Client: One aspartate stands out on this target, in a loop where it opens an acidic stretch interrupted by a phenylalanine. The protein is a histidine kinase from a Gammaproteobacteria bacterium, possibly just one domain of it.

The target sequence: MNNNENILFSILLILLFSPHQLNAETSANVGYESEYIFRGIAQEKSSASAGLDYSSNGFYAGTWAAQVTEGLEVDGFFGYSGSDESGDFTYNLGFTGYYYTDDFDDTYEEINLVFCYSSFCLDGAFGDYENFDGPTLDYTFVSASYVFENGLYVTYGDFSQDAAGSYIEFGYGFTVAELDATIKYISSDSTLVGPSGDNFLILSLGKGFSFE

The starting minibinder, 75 residues long: MPVRIEDMTLEQMEDLAATFRGNPYADLDEVRRLYRVARRKLAATTDPEEIRRYFRLLRQLKIVFAKVSAAQAAR

Here is the predicted structure of the unmutated complex.
Amino acid sequence: MNNNENILFSILLILLFSPHQLNAETSANVGYESEYIFRGIAQEKSSASAGLDYSSNGFYAGTWAAQVTEGLEVDGFFGYSGSDESGDFTYNLGFTGYYYTDDFDDTYEEINLVFCYSSFCLDGAFGDYENFDGPTLDYTFVSASYVFENGLYVTYGDFSQDAAGSYIEFGYGFTVAELDATIKYISSDSTLVGPSGDNFLILSLGKGFSFE
Amino acid sequence: MPVRIEDMTLEQMEDLAATFRGNPYADLDEVRRLYRVARRKLAATTDPEEIRRYFRLLRQLKIVFAKVSAAQAAR
Repeated sequence: MNNNENILFSILLILLFSPHQLNAETSANVGYESEYIFRGIAQEKSSASAGLDYSSNGFYAGTWAAQVTEGLEVDGFFGYSGSDESGDFTYNLGFTGYYYTDDFDDTYEEINLVFCYSSFCLDGAFGDYENFDGPTLDYTFVSASYVFENGLYVTYGDFSQDAAGSYIEFGYGFTVAELDATIKYISSDSTLVGPSGDNFLILSLGKGFSFE
Repeated sequence: MPVRIEDMTLEQMEDLAATFRGNPYADLDEVRRLYRVARRKLAATTDPEEIRRYFRLLRQLKIVFAKVSAAQAAR
């Protein structure tokens, strides 16, 4: 058991044992992507995933893992989510680390800011890439999303600093056989993924489980 | 004489990546070799334009990895 995992588990346990008003909620999820595309960038042809989340009084911490082309991506994240009194405006401030079990990629660590008003969200990620044996690289990712009442959504995302390129995503979310399903079309430009860009048509399936 | 992957220019590596992307029978070991050379060249450069192009090349090669790996598993 490594020290970082022990520290994260210790922090979670302290939150569970805070006196008064601690309303702990633990949940899990499993998922499947017919292609795992993250921020317009392919990670695996088909991918199974699982995650575990803890939340209490707006604070959250969690982990998530997914198949990538060689090995697993394992993410750790924590932060705070809140809203104004009406609930029309919501916000999130968090941290996400992306780690790889094998030699598929190297570590990304980022600060996350999310602001939503009604159907519109702006997401920012401001991070570092360890870049194997080279100097640490810096990136910023920004996306804007709009969710229509019928379950359609559109997202536009863009990288800057040491990274570059953009993508657009159209999706439709629905429920089938008690699974959360999404059909997604993603178009990534040539600055993001190389000459001619790329397009992906994806089926995403997920299911959540709440524990008391 | 054929250019070794280690001696390729960025343009030559981009062209080779495109060749692999179009070939379901590409050799996965050669795809890995190109990926590792590209990441070493990314690690060695301080030129911002080269950094962005090599980063883009690595992303292109992830697409190639997924495609070639899936095709190999199906054989």

Consultant: That is the target's Asp103, which faces the binder's second helix. All the structures here are computed, so every effect on binding is a prediction, not a measurement.

Client: What happens to a candidate with F55L and K62R, both in the binder's third helix?

Consultant: It is predicted to bind far worse. The binder's Phe55 rests against the target's Tyr129, Leu137, Asp162 and Ala163, while Lys62 lies on Phe104 and forms a salt bridge with Asp105. Leucine gives up the ring, and arginine reshapes the charged tip. No reliable pose emerges, and the replacements cannot be judged separately.

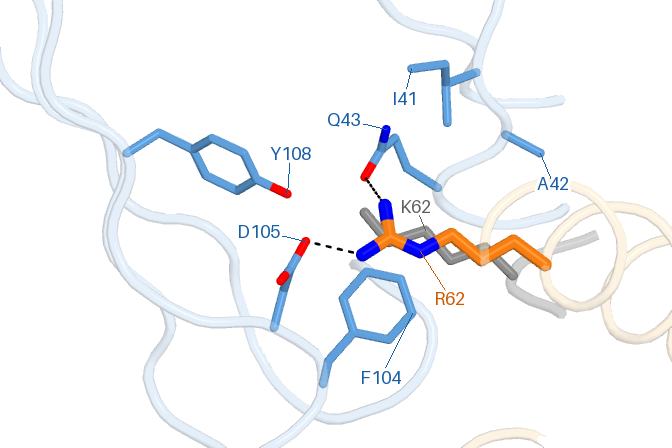
K62R near the target's Phe104 and Asp105, with the old side chain in gray, the new one in orange and target residues in blue. Throughout, dashed lines are the polar contacts of just the one model drawn; only those that persist from model to model count as bonds in the text.

Client: And K62Q alone?

Consultant: A large predicted loss, with no trustworthy pose. Glutamine is neutral and shorter, so it cannot keep the salt bridge to the target's Asp105. Lysine's charge and reach probably both matter.

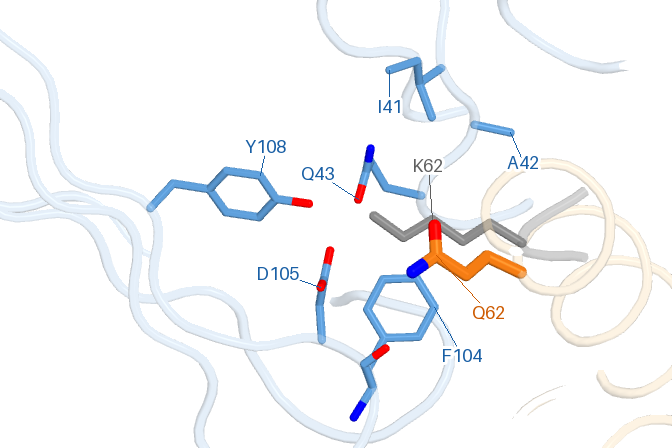
K62Q laid onto the earlier design's pose, near the target's Phe104 and Asp105.

Client: What about R39A, in the second helix?

Consultant: That is expected to hurt badly. The binder's Arg39 pairs with the target's Asp103 and leans on Phe132. Alanine offers neither the charge nor the length, which may be why the candidate finds no convincing placement.

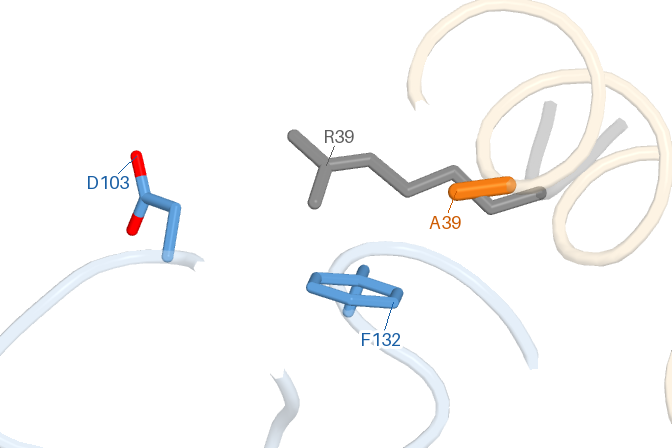
R39A beside the target's Asp103 and Phe132.

Client: Suppose R36Q comes together with A66R.

Consultant: The pair is predicted to bind much worse. The binder's Arg36 also forms a salt bridge with the target's Asp103, and Ala66, in the third helix, sits against Glu44. Lost charge or added bulk could be responsible, but the pose is too uncertain to say. The starting design remains the running best.

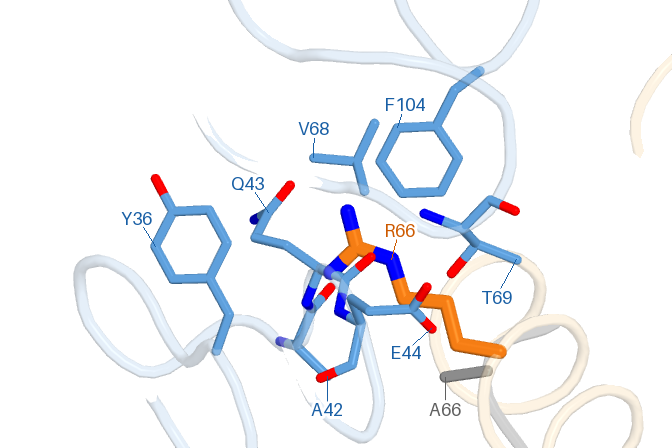
A66R laid onto the earlier design's pose, near the target's Ala42, Glu44 and Thr69.

Client: How do R56T and A66S fare in the third helix?

Consultant: They give a predicted gain, and both carry forward into the running best. The binder's Arg56 lies against the target's Thr191 and Gly194, whereas threonine hydrogen-bonds to the Thr191 backbone and touches Val193. Ser66 keeps alanine's contact with Glu44 and adds a hydrogen bond to the Lys45 backbone. Short hydroxyl side chains may suit these close approaches, though neither can be credited alone.

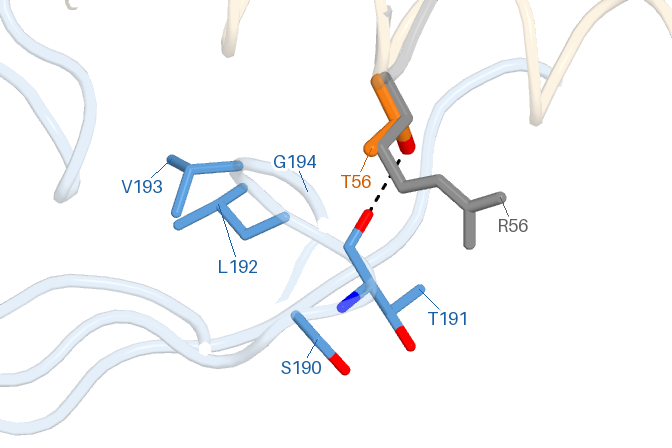
R56T beside the target's Thr191, Val193 and Gly194.

Client: From there, what about Y35M with R39A?

Consultant: The predicted loss is large, and no dependable pose remains. In the second helix, the binder's Tyr35 hydrogen-bonds to the backbone of the target's Phe104, and Arg39 now holds Asp103 by its backbone as well as its charge. Methionine and alanine cannot reproduce those bonds. Since R39A alone is already expected to hurt, this says little about Tyr35.

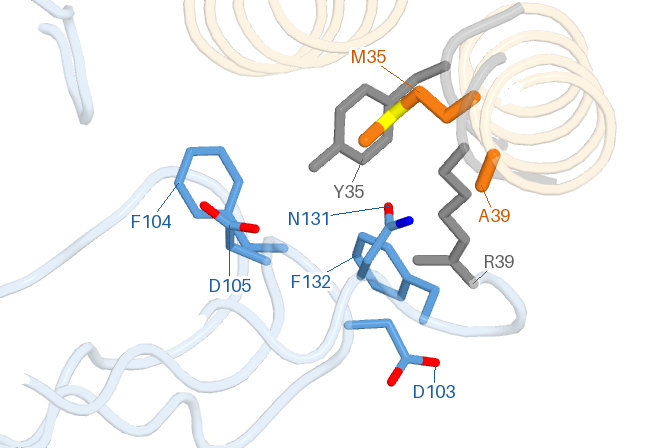
Y35M and R39A near the target's Asp103, Phe104 and Phe132.

Client: And R39E with S66Y?

Consultant: This candidate is predicted to bind far worse. Glutamate puts a negative charge where the binder's Arg39 meets the target's Asp103, and tyrosine puts a large ring where Ser66 meets Glu44 and Lys45. Repulsion and crowding are both plausible, but no credible pose is available to tell them apart.

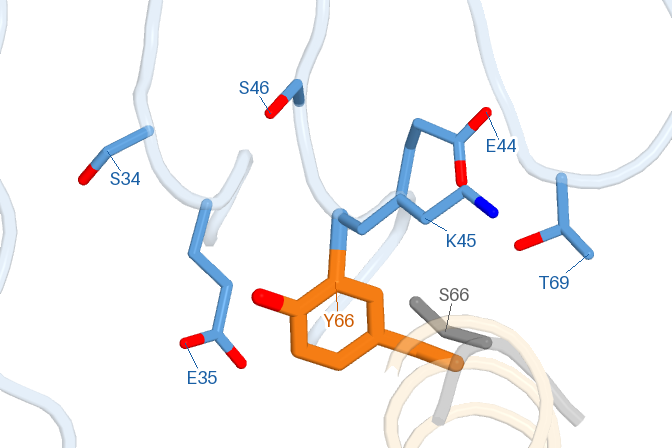
S66Y near the target's Glu35, Glu44 and Lys45.

Client: What does A43R do in the second helix?

Consultant: It is expected to hurt. The binder's Ala43 only grazes the target loop from Asn131 to Pro135. Arginine settles against Gly134 without forming a salt bridge. Elsewhere, the binder's Arg52 gains contact with Asp162, but Arg36 loses its bridge to Asp103, and that may be a poor trade.

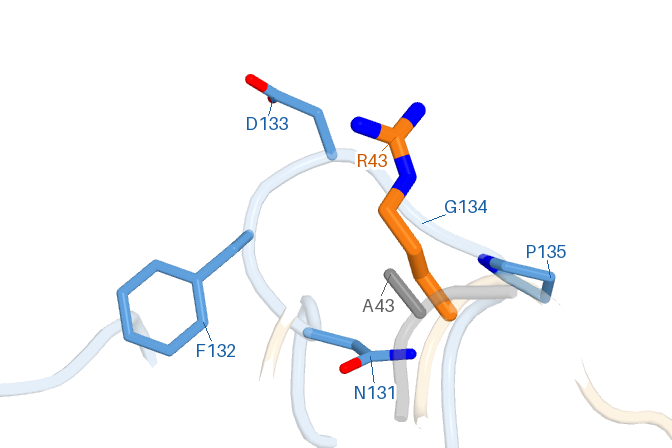
A43R beside the target's loop from Asn131 to Pro135.

Client: How about F55Y?

Consultant: That is a predicted loss. Tyrosine keeps the binder's contacts with the target's Leu137, Asp162 and Ala163 but loses Tyr129. The added hydroxyl may shift the ring within a patch that fits phenylalanine closely.

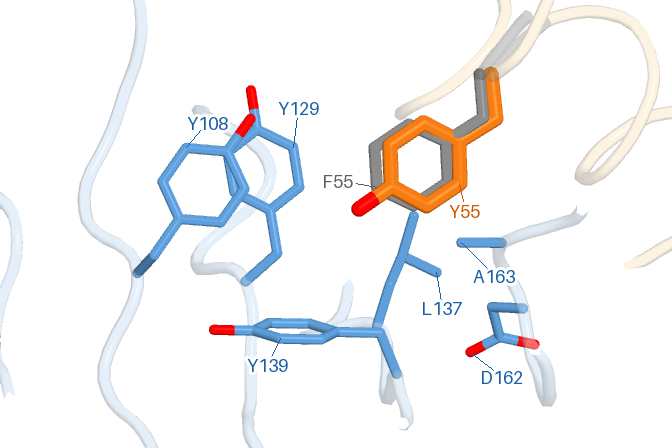
F55Y among the target's Tyr129, Leu137, Asp162 and Ala163.

Client: What comes of R21H, in the first helix, with S66R?

Consultant: Together they are expected to hurt greatly. The binder's Arg21 forms a salt bridge with the target's Asp198 and hydrogen-bonds to the backbones of Val193 and Gly197, while histidine merely brushes Gly197. Arg66 loses serine's hydrogen bond but still touches Glu44 and Lys45, reaches Ala42 and Phe200, and pairs with Glu35. The binder's Arg36 also lets go of Asp103. The new contacts apparently cannot offset the lost ones, though neither replacement is isolated.

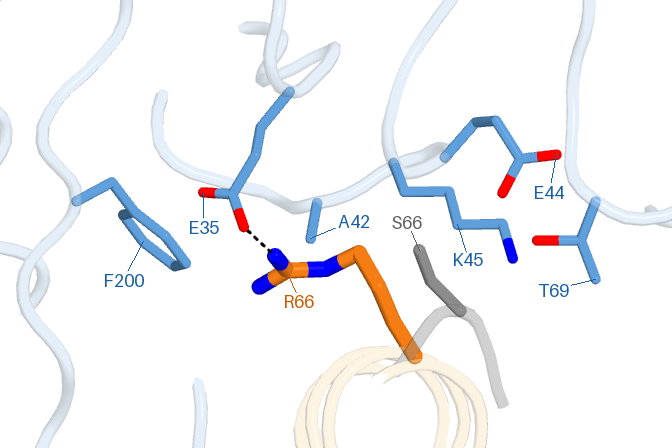
S66R among the target's Glu35, Ala42, Glu44, Lys45 and Phe200.

Client: And L42Y, in the second helix?

Consultant: It is predicted to bind much worse, with no reliable placement. The binder's Leu42 nestles against the target's Asn131 and Leu137. A longer, rigid ring with a polar tip may not fit that space.

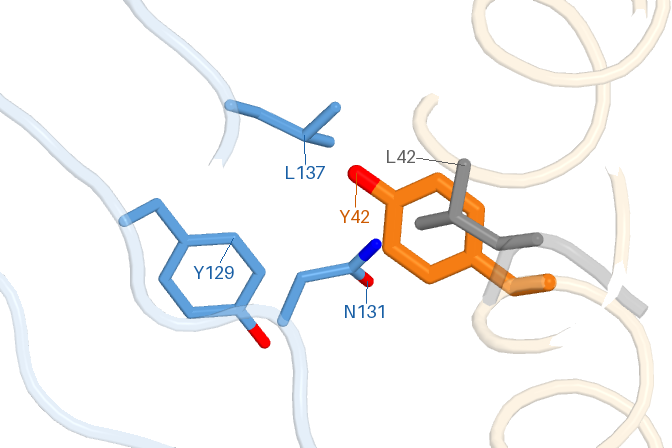
L42Y near the target's Tyr129, Asn131 and Leu137.

Client: What about K67R, in the third helix?

Consultant: This replacement is expected to help, and it joins the running best. The binder's Lys67 has a salt bridge to the target's Asp198 at this stage, and arginine keeps it. Its broad guanidinium group might meet the carboxylate at a better angle, but the contacts alone do not explain the gain.

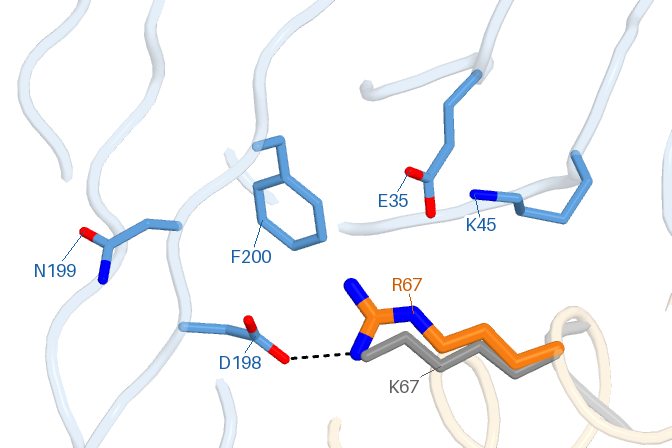
K67R near the target's Asp198, Asn199 and Phe200.

Client: How does F55K compare with that design?

Consultant: It brings a large predicted loss and leaves the pose unresolved. Lysine might seem a match for the target's Asp162, but the binder's Phe55 also covers Tyr129, Leu137 and Ala163. A flexible, charged chain is probably a poor substitute on that largely nonpolar surface.

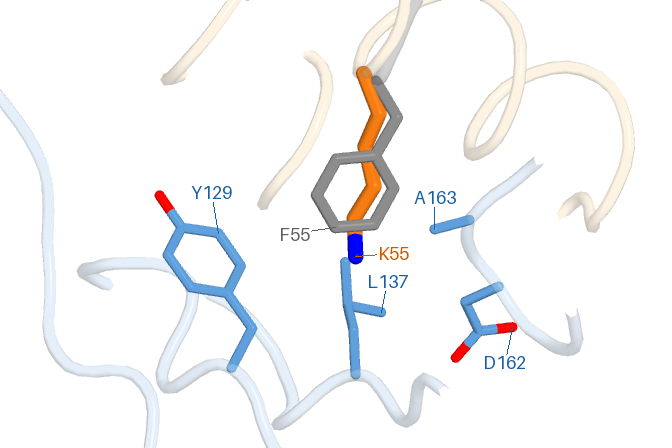
F55K laid onto the earlier design's pose, near the target's Tyr129, Leu137, Asp162 and Ala163.

Client: And R59F, a turn further along that helix?

Consultant: The candidate is predicted to bind better and becomes the running best. Just before this replacement, the binder's Arg59 touches only the target's Ile41. Phenylalanine keeps that contact and extends to Leu192 and Val193, while the binder's Ile63 picks up Ala42. These partners are all hydrophobic, so a ring likely suits them better than a charge.

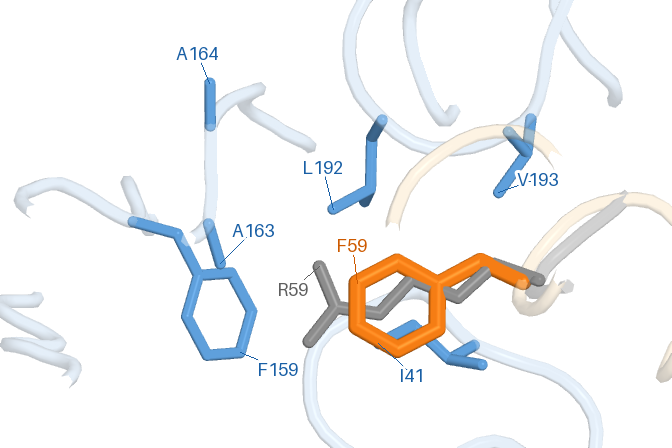
R59F among the target's Ile41, Leu192 and Val193.

Client: What does F55H do?

Consultant: It is expected to hurt severely, and no convincing pose results. Histidine keeps a ring at this binder position, but a smaller and more polar one. Alongside the tyrosine and lysine results, this suggests that the patch around the target's Tyr129 and Leu137 prefers a fully nonpolar ring.

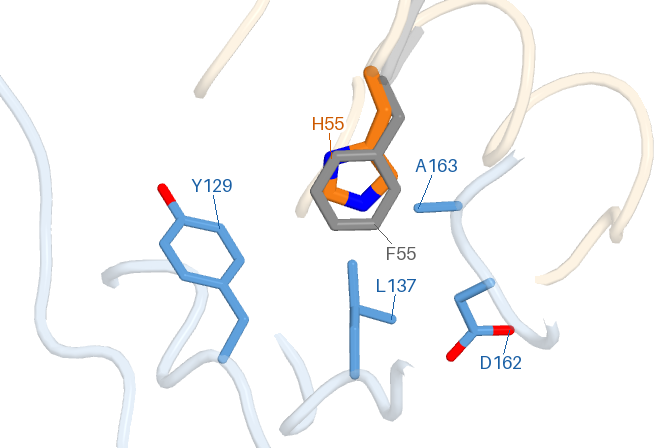
F55H laid onto the earlier design's pose, near the target's Tyr129, Leu137, Asp162 and Ala163.

Client: What about Q60M, also in the third helix?

Consultant: Predicted binding is about the same, so the running best keeps Gln60. Both side chains lie against the target's Val193 and Gly194. The contact seems to depend little on whether the tip is polar.

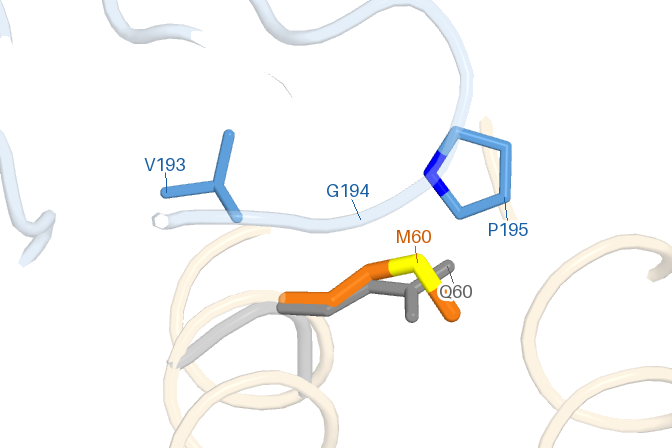
Q60M beside the target's Val193, Gly194 and Pro195.

Client: And R52Q, earlier in that helix?

Consultant: It is expected to make little difference and is not carried forward. The binder's Arg52 touches the target's Ala164. Glutamine instead contacts Asp162 and hydrogen-bonds to the Gln161 backbone, apparently an even exchange.

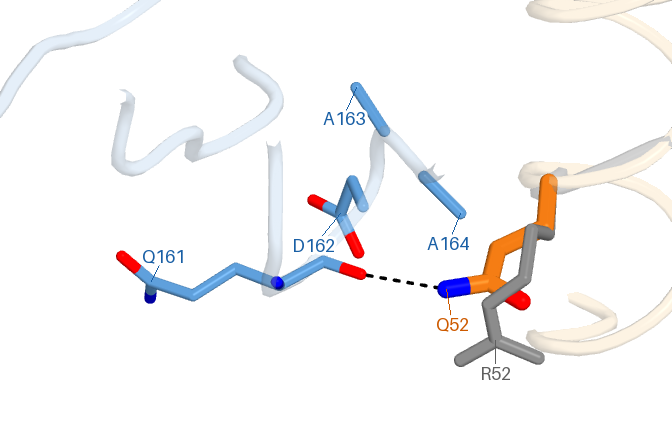
R52Q near the target's Gln161, Asp162 and Ala164.

Client: Which design comes out best overall?

Consultant: The one carrying R56T, R59F, A66S and K67R. It is predicted to bind far better than the start, with a confidently modelled interface.

Its sequence: MPVRIEDMTLEQMEDLAATFRGNPYADLDEVRRLYRVARRKLAATTDPEEIRRYFTLLFQLKIVFSRVSAAQAAR

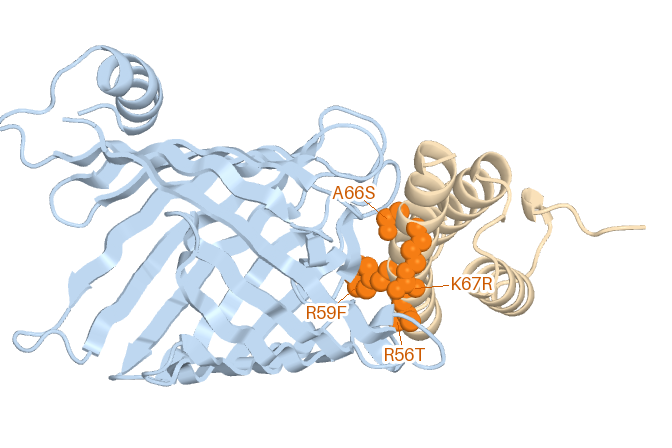
The whole final complex, with the target in pale blue, the binder in pale orange and the side chains that differ from the start as orange spheres.

Client: So what does this target want from a binder?

Consultant: The predictions favor positive charges facing its acidic residues, with nonpolar packing between them. The binder's Arg39 at the target's Asp103 and Lys62 at Asp105 have the clearest support, and arginine is preferred to lysine at binder position 67, facing Asp198. The binder's Arg21, Arg32 and Arg36 add salt bridges and Tyr35 a backbone hydrogen bond, though none is tested alone.

For packing, the predictions favor phenylalanine at binder position 55, against the target's Tyr129 and Leu137, and at 59, against Ile41, Leu192 and Val193, with leucine kept at 42. Small hydroxyl side chains at 56 and 66 are favored as a pair, although the Ser66 hydrogen bond is absent from the final model. Positions 52 and 60 tolerate the alternatives tried.

They disfavor removing the charge at binder positions 39 or 62, putting a polar or charged group at 55, and adding bulk at 42 or 43. Large side chains at 66 appear only in candidates predicted to bind far worse, but always with another replacement, so that warning is less certain.